The target was phosphoribosyl-ATP diphosphatase.

Target sequence: MKKSFLSTQAKEFRKKYNLKSDATRSTRAYQKDLIVEEFKEFLEAEGMLFRHGRNAKEECLKELADLVYVCYQYAENMGWFLDEALDRVHQSNMSKLGEDGKPIYREDGKVLKGPNYKPPTLEDLF

Starting binder sequence: RFIDFLTYIRDYMQESAENGFPPDEGELASVFDSLKLYLTLSDVSKFSPEEKEYVRELKPFYREFKEFRGDDDDDDDFDDFFQ

Predicted starting complex, target first:
């Protein structure tokens, strides 16, 4: 099982804030709402990047980090091993490469699945 | 800060008009797409009167932007927010 500081920090946060990680309808709804809230804050900050300044980049990076942070809060509430899930998604994405180790592109630039593609399997992570 | 985001859009549109240069089409598309998604995901009953008024102020700019791009998406309900 892959583990990162993100899983460790999510556990620490939930312990320090005395949060129940019980995957009930109520706690799932609360964690989902946090993800939506942080995504909306990211939309604001990202939308302001073109007119820039150091402050705009800093704010957008903060909101992106907050969004990732609350995704791990949701996973901890569920008891899901998100770090391992992400590693397997990465390996699956890398398996799209052709036999020469290079990406295969469709006409519009979309990456196609090479002959050795394997979808991720996650059934043991919950 | 949603007000800051709304002010940013308004100021950008006003600067473009005052300087006589068209706004960057890609930037405006991205910003209005983000605004529409933000509003769709929001409980609009919780917006302050100020936030509602700022959204209303952006409707003419949004209509002008759609017209500039030649967009005629009939399912676009941005005008329905905060009538």
């Amino acid at each position: 099982m892959k583990k990162s500081f993100l899983s460790t920090q999510a556990k620490e946060f939930r312990k320090k804030y005395n949060l129940k990680s019980d995957a009930t309808r109520s706690t799932r709804a609360y964690q989902k709402d946090l993800i939506v809230e942080e995504f909306k804050e990211f939309l604001e900050a990202e939308g302001m990047l073109f007119r820039h300044g150091r402050n705009a980049k800093e704010e957008c990076l903060k909101e992106l980090a907050d969004l990732v942070y609350v995704c791990y809060q949701y996973a901890e509430n569920m008891g899901w091993f998100l770090d391992e899930a992400l590693d397997r998604v990465h390996q699956s994405n890398m398996s799209k490469l052709g036999e020469d180790g290079k990406p295969i592109y469709r006409e519009d630039g979309k990456v196609l699945k090479g002959p050795n593609y394997k979808p991720p399997t996650l059934e043991d992570l919950f | 800060r949603f007000i800051d985001f709304l002010t940013y859009i308004r100021d950008y549109m006003q600067e473009s008009a005052e300087n006589g240069f068209p706004p960057d089409e890609g930037e405006l598309a991205s910003v209005f797409d983000s605004l529409k998604l933000y509003l769709t995901l929001s409980d609009v009953s919780k917006f302050s009167p100020e936030e509602k008024e700022y959204v209303r102020e952006l409707k003419p700019f949004y209509r002008e932007f759609k017209e500039f791009r030649g967009d005629d998406d009939d399912d676009d309900d941005f005008d329905d927010f905060f009538q």

All structures and effects reported here were computed rather than measured, and real binding may differ.

The first candidate carried asparagine in place of Ser34, in the binder's second helix, and was predicted to be advantageous. Serine had simply rested against target Leu43. Asparagine kept that contact and added hydrogen bonds to the Leu43 backbone and to target Glu46. Its amide reaches farther than a serine hydroxyl and probably found polar partners that had been out of range. This candidate became the working design.

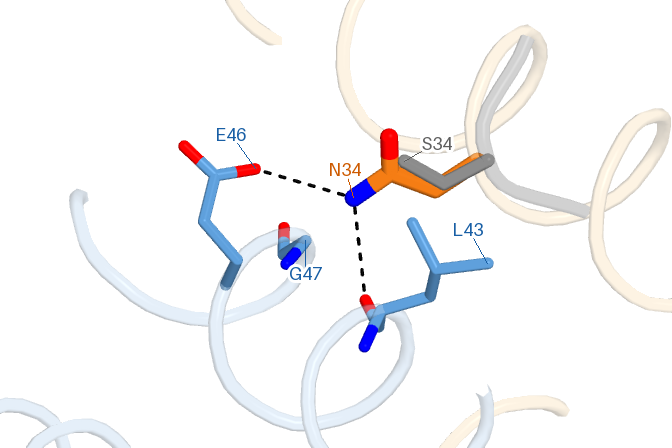
Asparagine (orange, new) in place of binder Ser34 (gray, old), with target Leu43, Glu46 and Gly47 in blue. In every panel, a dashed line is a polar contact in that particular model; the text goes by what most predictions agree on, which may be fewer bonds.

With glutamate in place of Gly26, also in the second helix, the modelled interface improved. Neither residue made a lasting contact with the target, so the contacts did not explain the gain. Glutamate favors a helical backbone more than glycine does and may have steadied the helix. The substitution was carried forward.

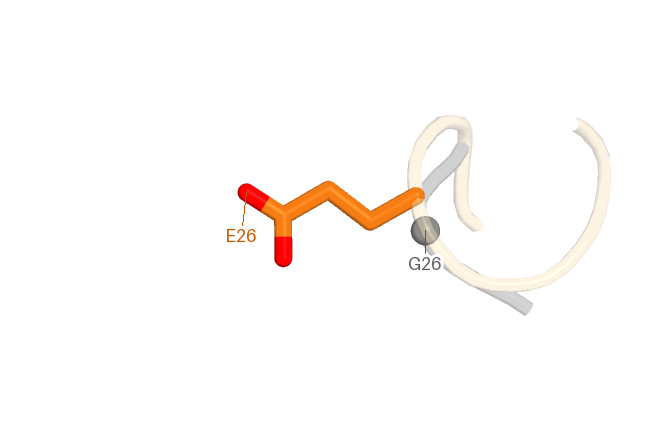
Glutamate in place of binder Gly26, with no target residue near enough to show.

Leucine in place of Ile3, in the binder's first helix, was predicted to be tolerated. The two side chains are similar in size and hydrophobicity, and neither engaged the target consistently. The working design kept Ile3.

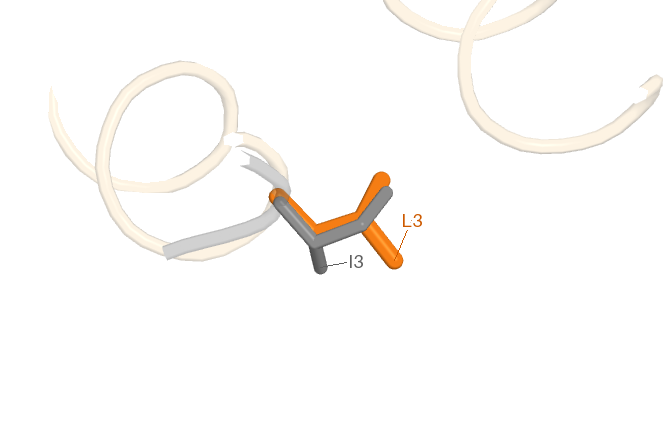
Leucine in place of binder Ile3, with no target residue in drawing range.

Phenylalanine in place of Tyr12, farther along the first helix, left predicted affinity essentially unchanged. Tyrosine had lain against target Arg51, whereas the ring without its hydroxyl had no regular partner. That contact therefore appeared to contribute little in this design. Tyr12 was retained.

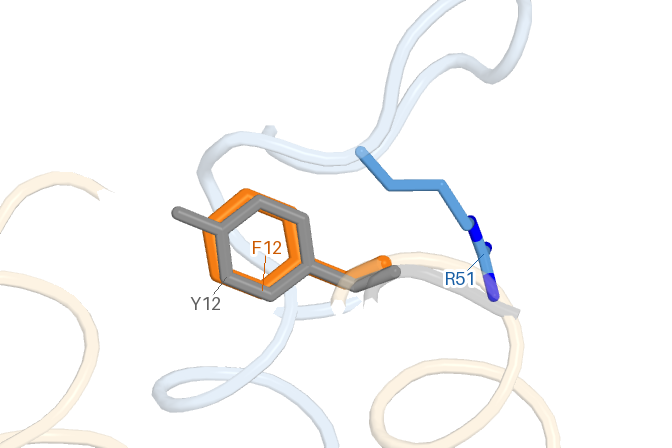
Phenylalanine in place of binder Tyr12, shown with target Arg51.

The next candidate combined proline in place of Glu27, phenylalanine in place of both Leu37 and Leu41, and arginine in place of Tyr38, all in the second helix. It was predicted to be severely damaging, and the binder could no longer be placed reliably on the target. In the working design, Glu27 lay against target Phe50 and Arg51, Leu37 against Phe39 and Leu43, and Leu41 against Phe39 and Lys40. Tyr38 contacted target Lys40 and Glu44 and hydrogen-bonded to the latter. Proline may have distorted the helix, the larger rings may have crowded the interface, and arginine may have been repelled by Lys40. These possibilities could not be separated, and none of the substitutions was kept.

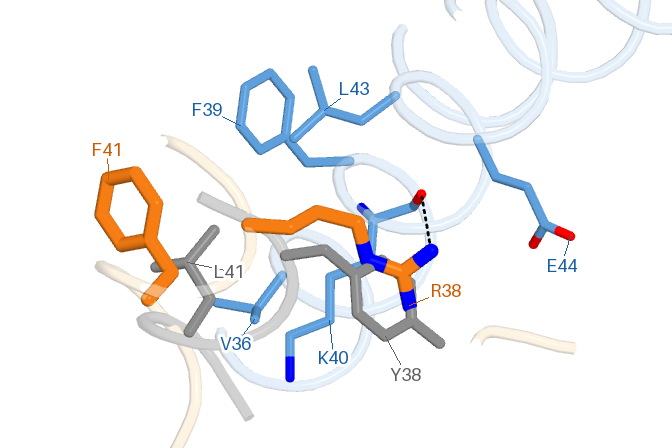
Arginine in place of binder Tyr38 and phenylalanine in place of Leu41, with target Val36, Phe39, Lys40, Leu43 and Glu44.

Arginine in place of Phe5, in the first helix, was predicted to destabilize the complex greatly. The phenyl ring had covered target Glu44, Gly47 and Met48, and no dependable binding arrangement emerged without it. Because glycine has no side chain, Gly47 leaves a shallow spot on the target helix that a flat, nonpolar ring can fill. A flexible, charged side chain was probably a poor match, even with Glu44 nearby. Phe5 stayed.

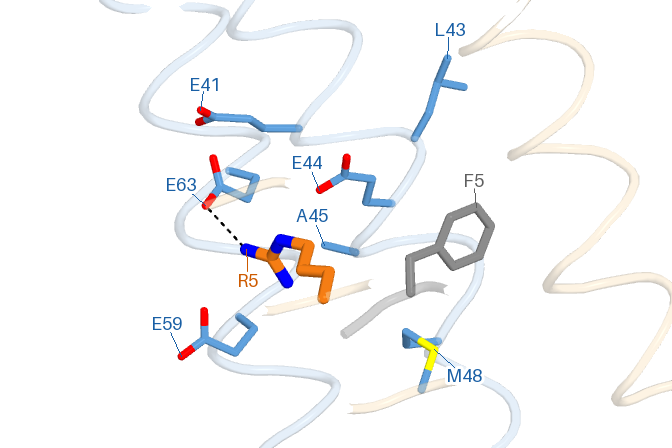
Arginine in place of binder Phe5, among target residues including Glu44, Met48 and Glu63.

Glycine in place of Arg1, at the binder's amino terminus, was predicted to be neutral. Arginine had formed a salt bridge with target Glu41, while glycine only grazed Glu44. An ion pair at a mobile chain end often adds little, because water competes for both charges, and this may have applied here. The working design was unchanged.

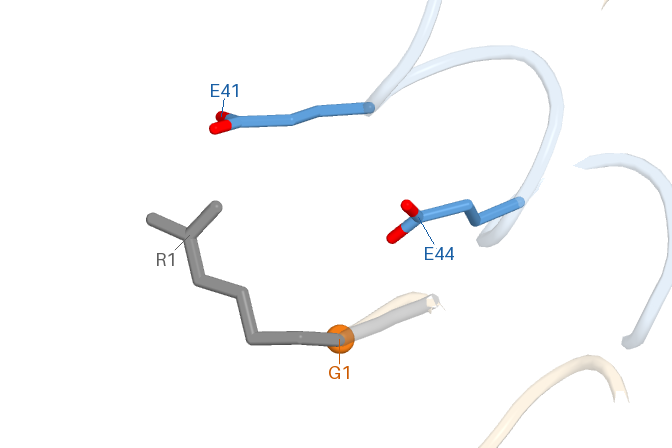
Glycine in place of binder Arg1, with target Glu41 and Glu44.

Aspartate in place of Arg1 was then combined with proline in place of Val31 and phenylalanine in place of both Leu37 and Tyr38. Predicted affinity fell sharply. Aspartate lost the salt bridge to target Glu41 and brought a negative charge near Glu44. Pro31 only brushed target Gly47, where valine had sat firmly, and Phe37 lost Phe39 and scarcely reached Leu43. Phe38 still lay against target Lys40 and Glu44 but lacked the hydroxyl needed for the hydrogen bond. A new hydrogen bond from binder Ser30 to target Glu46 did not compensate. The second helix seemed to have loosened its hold, although no single substitution could be blamed, and the candidate was discarded.

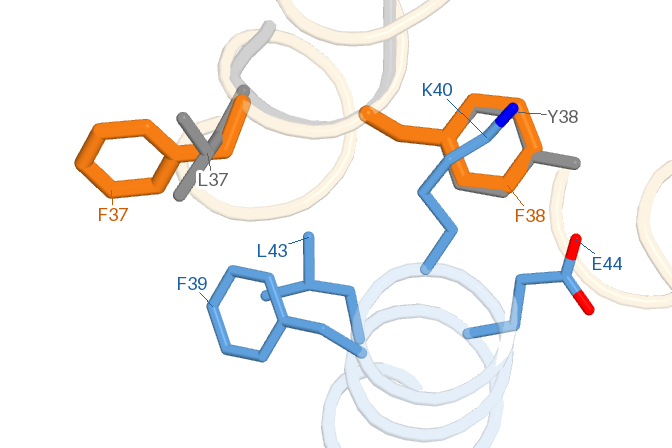
Phenylalanine in place of binder Tyr38 and Leu37, with target Phe39, Lys40, Leu43 and Glu44.

Glutamate in place of Phe5 was predicted to diminish binding drastically. The ring's contacts with target Glu44, Gly47 and Met48 gave way to an uncertain placement of the whole binder. Repulsion from Glu44 may have contributed, but the oppositely charged arginine had also fared badly, which pointed to loss of the nonpolar ring as the shared cause. Phenylalanine was kept.

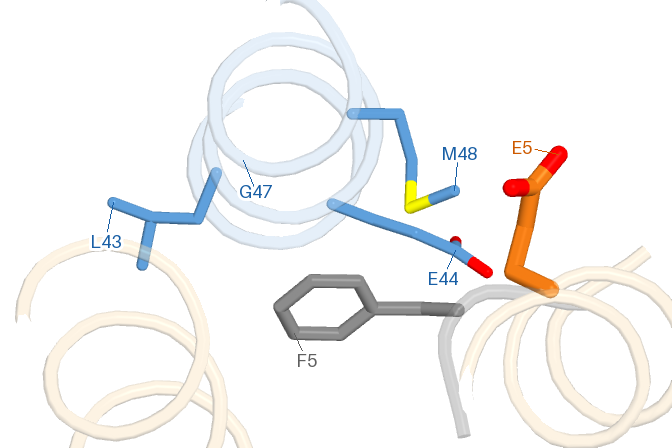
Glutamate in place of binder Phe5, with target Leu43, Glu44, Gly47 and Met48.

With methionine in place of Leu41, near the end of the second helix, the modelled interface deteriorated. Methionine preserved leucine's contacts with target Phe39 and Lys40 and also reached Val36, so lost contacts could not account for the result. The longer, more flexible chain may have fitted less snugly than branched leucine. The working design retained Leu41.

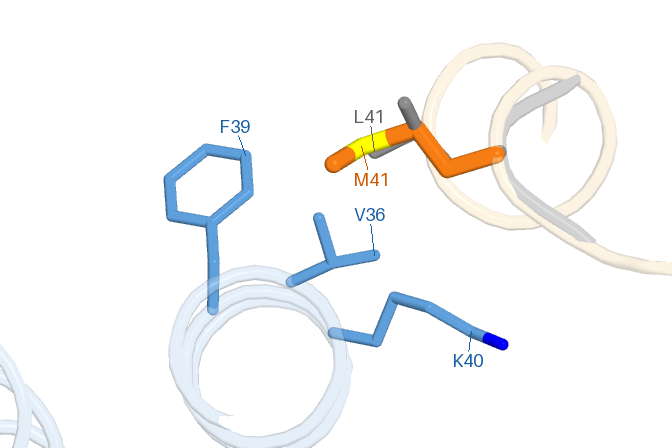
Methionine in place of binder Leu41, with target Val36, Phe39 and Lys40.

Phenylalanine in place of Asn34 was predicted to be highly damaging. Asparagine had hydrogen-bonded to target Glu46 and the Leu43 backbone, whereas the variant yielded no trustworthy complex. A phenyl ring cannot make those bonds and was probably too bulky for a site that had accommodated serine and asparagine. The substitution was rejected.

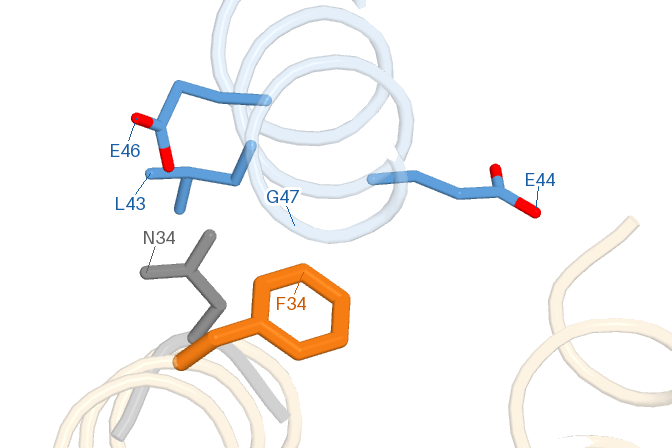
Phenylalanine in place of binder Asn34, with target Leu43, Glu44, Glu46 and Gly47.

Another candidate had proline in place of both Arg1 and Ser42, isoleucine in place of Leu37 and tyrosine in place of Leu41. It was predicted to destabilize the complex severely, leaving the binder's position unresolved. Proline could supply neither the salt bridge from Arg1 to target Glu41 nor a hydroxyl like that of Ser42, which had hydrogen-bonded to target Lys40 from the loop after the second helix. The leucines that had lain against target Phe39 were both reshaped, and tyrosine may have been too large. Individual effects remained unknown, and the set was dropped.

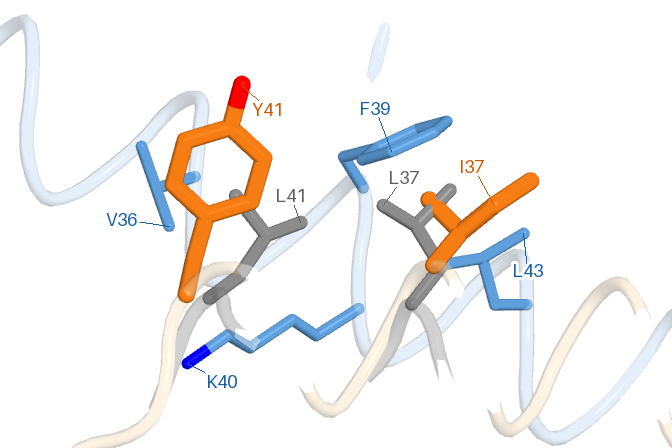
Isoleucine in place of binder Leu37 and tyrosine in place of Leu41, with target Val36, Phe39, Lys40 and Leu43.

Valine in place of Asn34 caused a steep fall in predicted affinity. The hydrogen bonds to target Leu43 and Glu46 were no longer possible, and no well-defined complex was obtained. Valine is small, so bulk alone could not explain the behavior of this position. Taken with serine, asparagine and phenylalanine, the result suggested a need for a compact polar group facing the target's backbone and carboxylate. Asn34 remained.

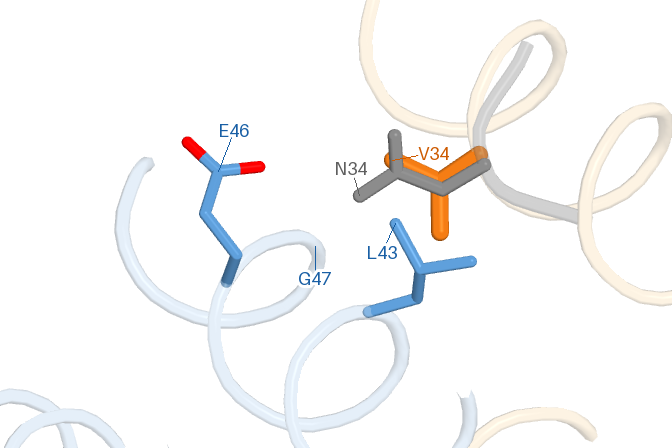
Valine in place of binder Asn34, with target Leu43, Glu46 and Gly47.

Glutamine in place of Asn19, glutamate in place of Pro23, isoleucine in place of Leu37 and lysine in place of Asp74 were together predicted to boost binding. Position 19, in the first helix, and the loop positions 23 and 74 had no persistent target contact before or after. Ile37 kept the contact with target Leu43 but gave up Phe39. The gains appeared in the first helix, where Tyr8 settled against target Gly47 and hydrogen-bonded to the Arg51 backbone, and Tyr12 formed a hydrogen bond to Arg51. The binder may have seated itself slightly differently, but no one substitution could be credited. All four entered the working design.

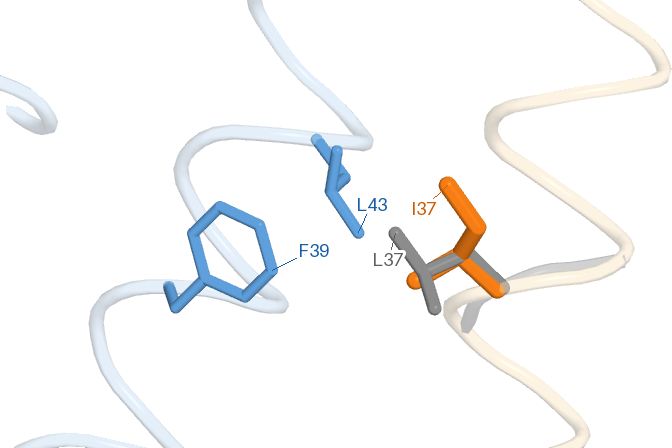
Isoleucine in place of binder Leu37, with target Phe39 and Leu43.

With asparagine in place of Phe5, the modelled interface deteriorated markedly. The ring's cover over target Glu44, Gly47 and Met48 was removed, and the binder again lacked a credible position. A neutral polar residue had now fared as poorly as either charge, supporting the inference that this site needed a large nonpolar surface. Phe5 was preserved.

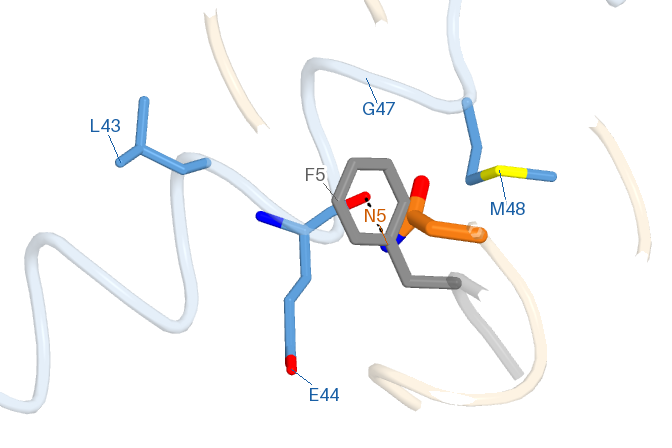
Asparagine in place of binder Phe5, with target Leu43, Glu44, Gly47 and Met48.

A further candidate carried leucine in place of Phe2, alanine in place of Tyr8 and proline in place of Glu15, all in the first helix, along with serine in place of Val31. It was predicted to diminish binding. Tyr8 had spanned target Gly47, Met48, Arg51 and His52 and hydrogen-bonded to the backbones of Met48 and Arg51, whereas alanine touched only Met48. Pro15 lost the salt bridge to target Arg51, and binder Tyr12 left Arg51 for Phe50. In return, the backbone of Leu2 hydrogen-bonded to target Glu44, which Phe2 had only skimmed, and Ser31 kept valine's contact with target Gly47 while adding a hydrogen bond to its backbone. The losses around Arg51 probably outweighed these gains, though the substitutions were not tested singly. None was adopted.

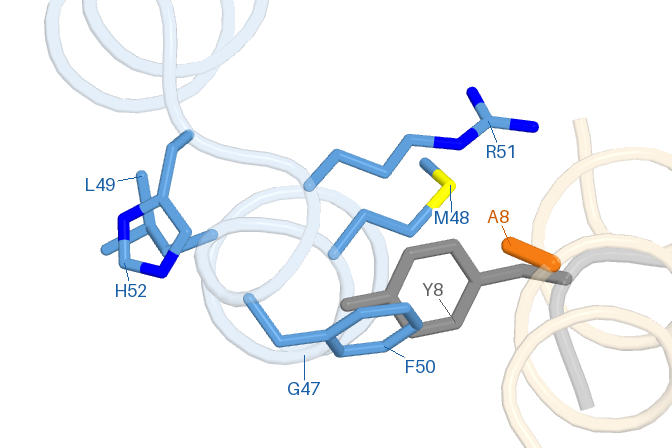
Alanine in place of binder Tyr8, with target residues Gly47 through His52.

The best design overall thus carried Gln19, Glu23, Glu26, Asn34, Ile37 and Lys74. Its interface was modelled with confidence, and it was predicted to bind far better than the starting design.

Final binder sequence: RFIDFLTYIRDYMQESAEQGFPEDEEELASVFDNLKIYLTLSDVSKFSPEEKEYVRELKPFYREFKEFRGDDDKDDDFDDFFQ

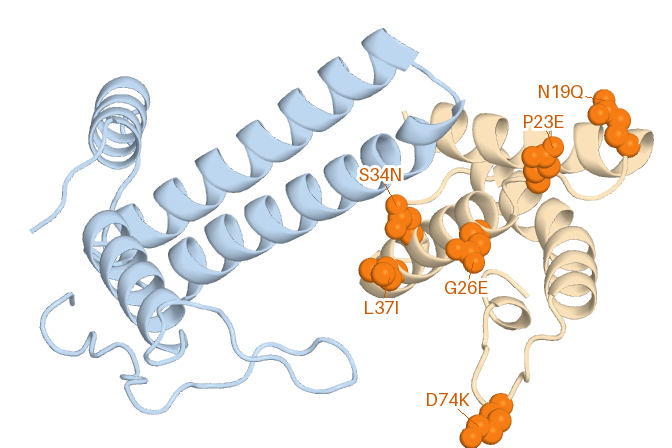
The whole final complex, with the target in pale blue, the binder in pale orange and side chains that differ from the start as orange spheres.

The predictions favored a binder that laid two helices along the target's helical stretch from Phe39 to Arg51. The clearest preferences were for a large nonpolar ring at binder position 5, over target Glu44, Gly47 and Met48, and for a small polar residue at position 34, where asparagine did best by bonding to Glu46 and the Leu43 backbone. Branched aliphatic residues suited binder position 41, against target Phe39 and Lys40, and appeared to suit positions 31 and 37, against Gly47 and Leu43. Binder Tyr38 and Ser42 provided hydrogen bonds to target Glu44 and Lys40. At the other end, binder Tyr8, Tyr12, Glu15 and Asp24 surrounded target Arg51 with rings, hydroxyls and negative charges, while Asp24 and Glu27 lay against Phe50. Most of these supporting residues were never varied alone, so their importance was less certain. Binder Arg1, which finally paired with target Glu63, and the Tyr12 hydroxyl had seemed dispensable when tested in an earlier design.

The predictions disfavored charged or polar residues at binder position 5, nonpolar residues at 34 and methionine at 41. They also argued against prolines in the contacting helices and aromatic rings at 37 or 41, although those were seen only in combinations.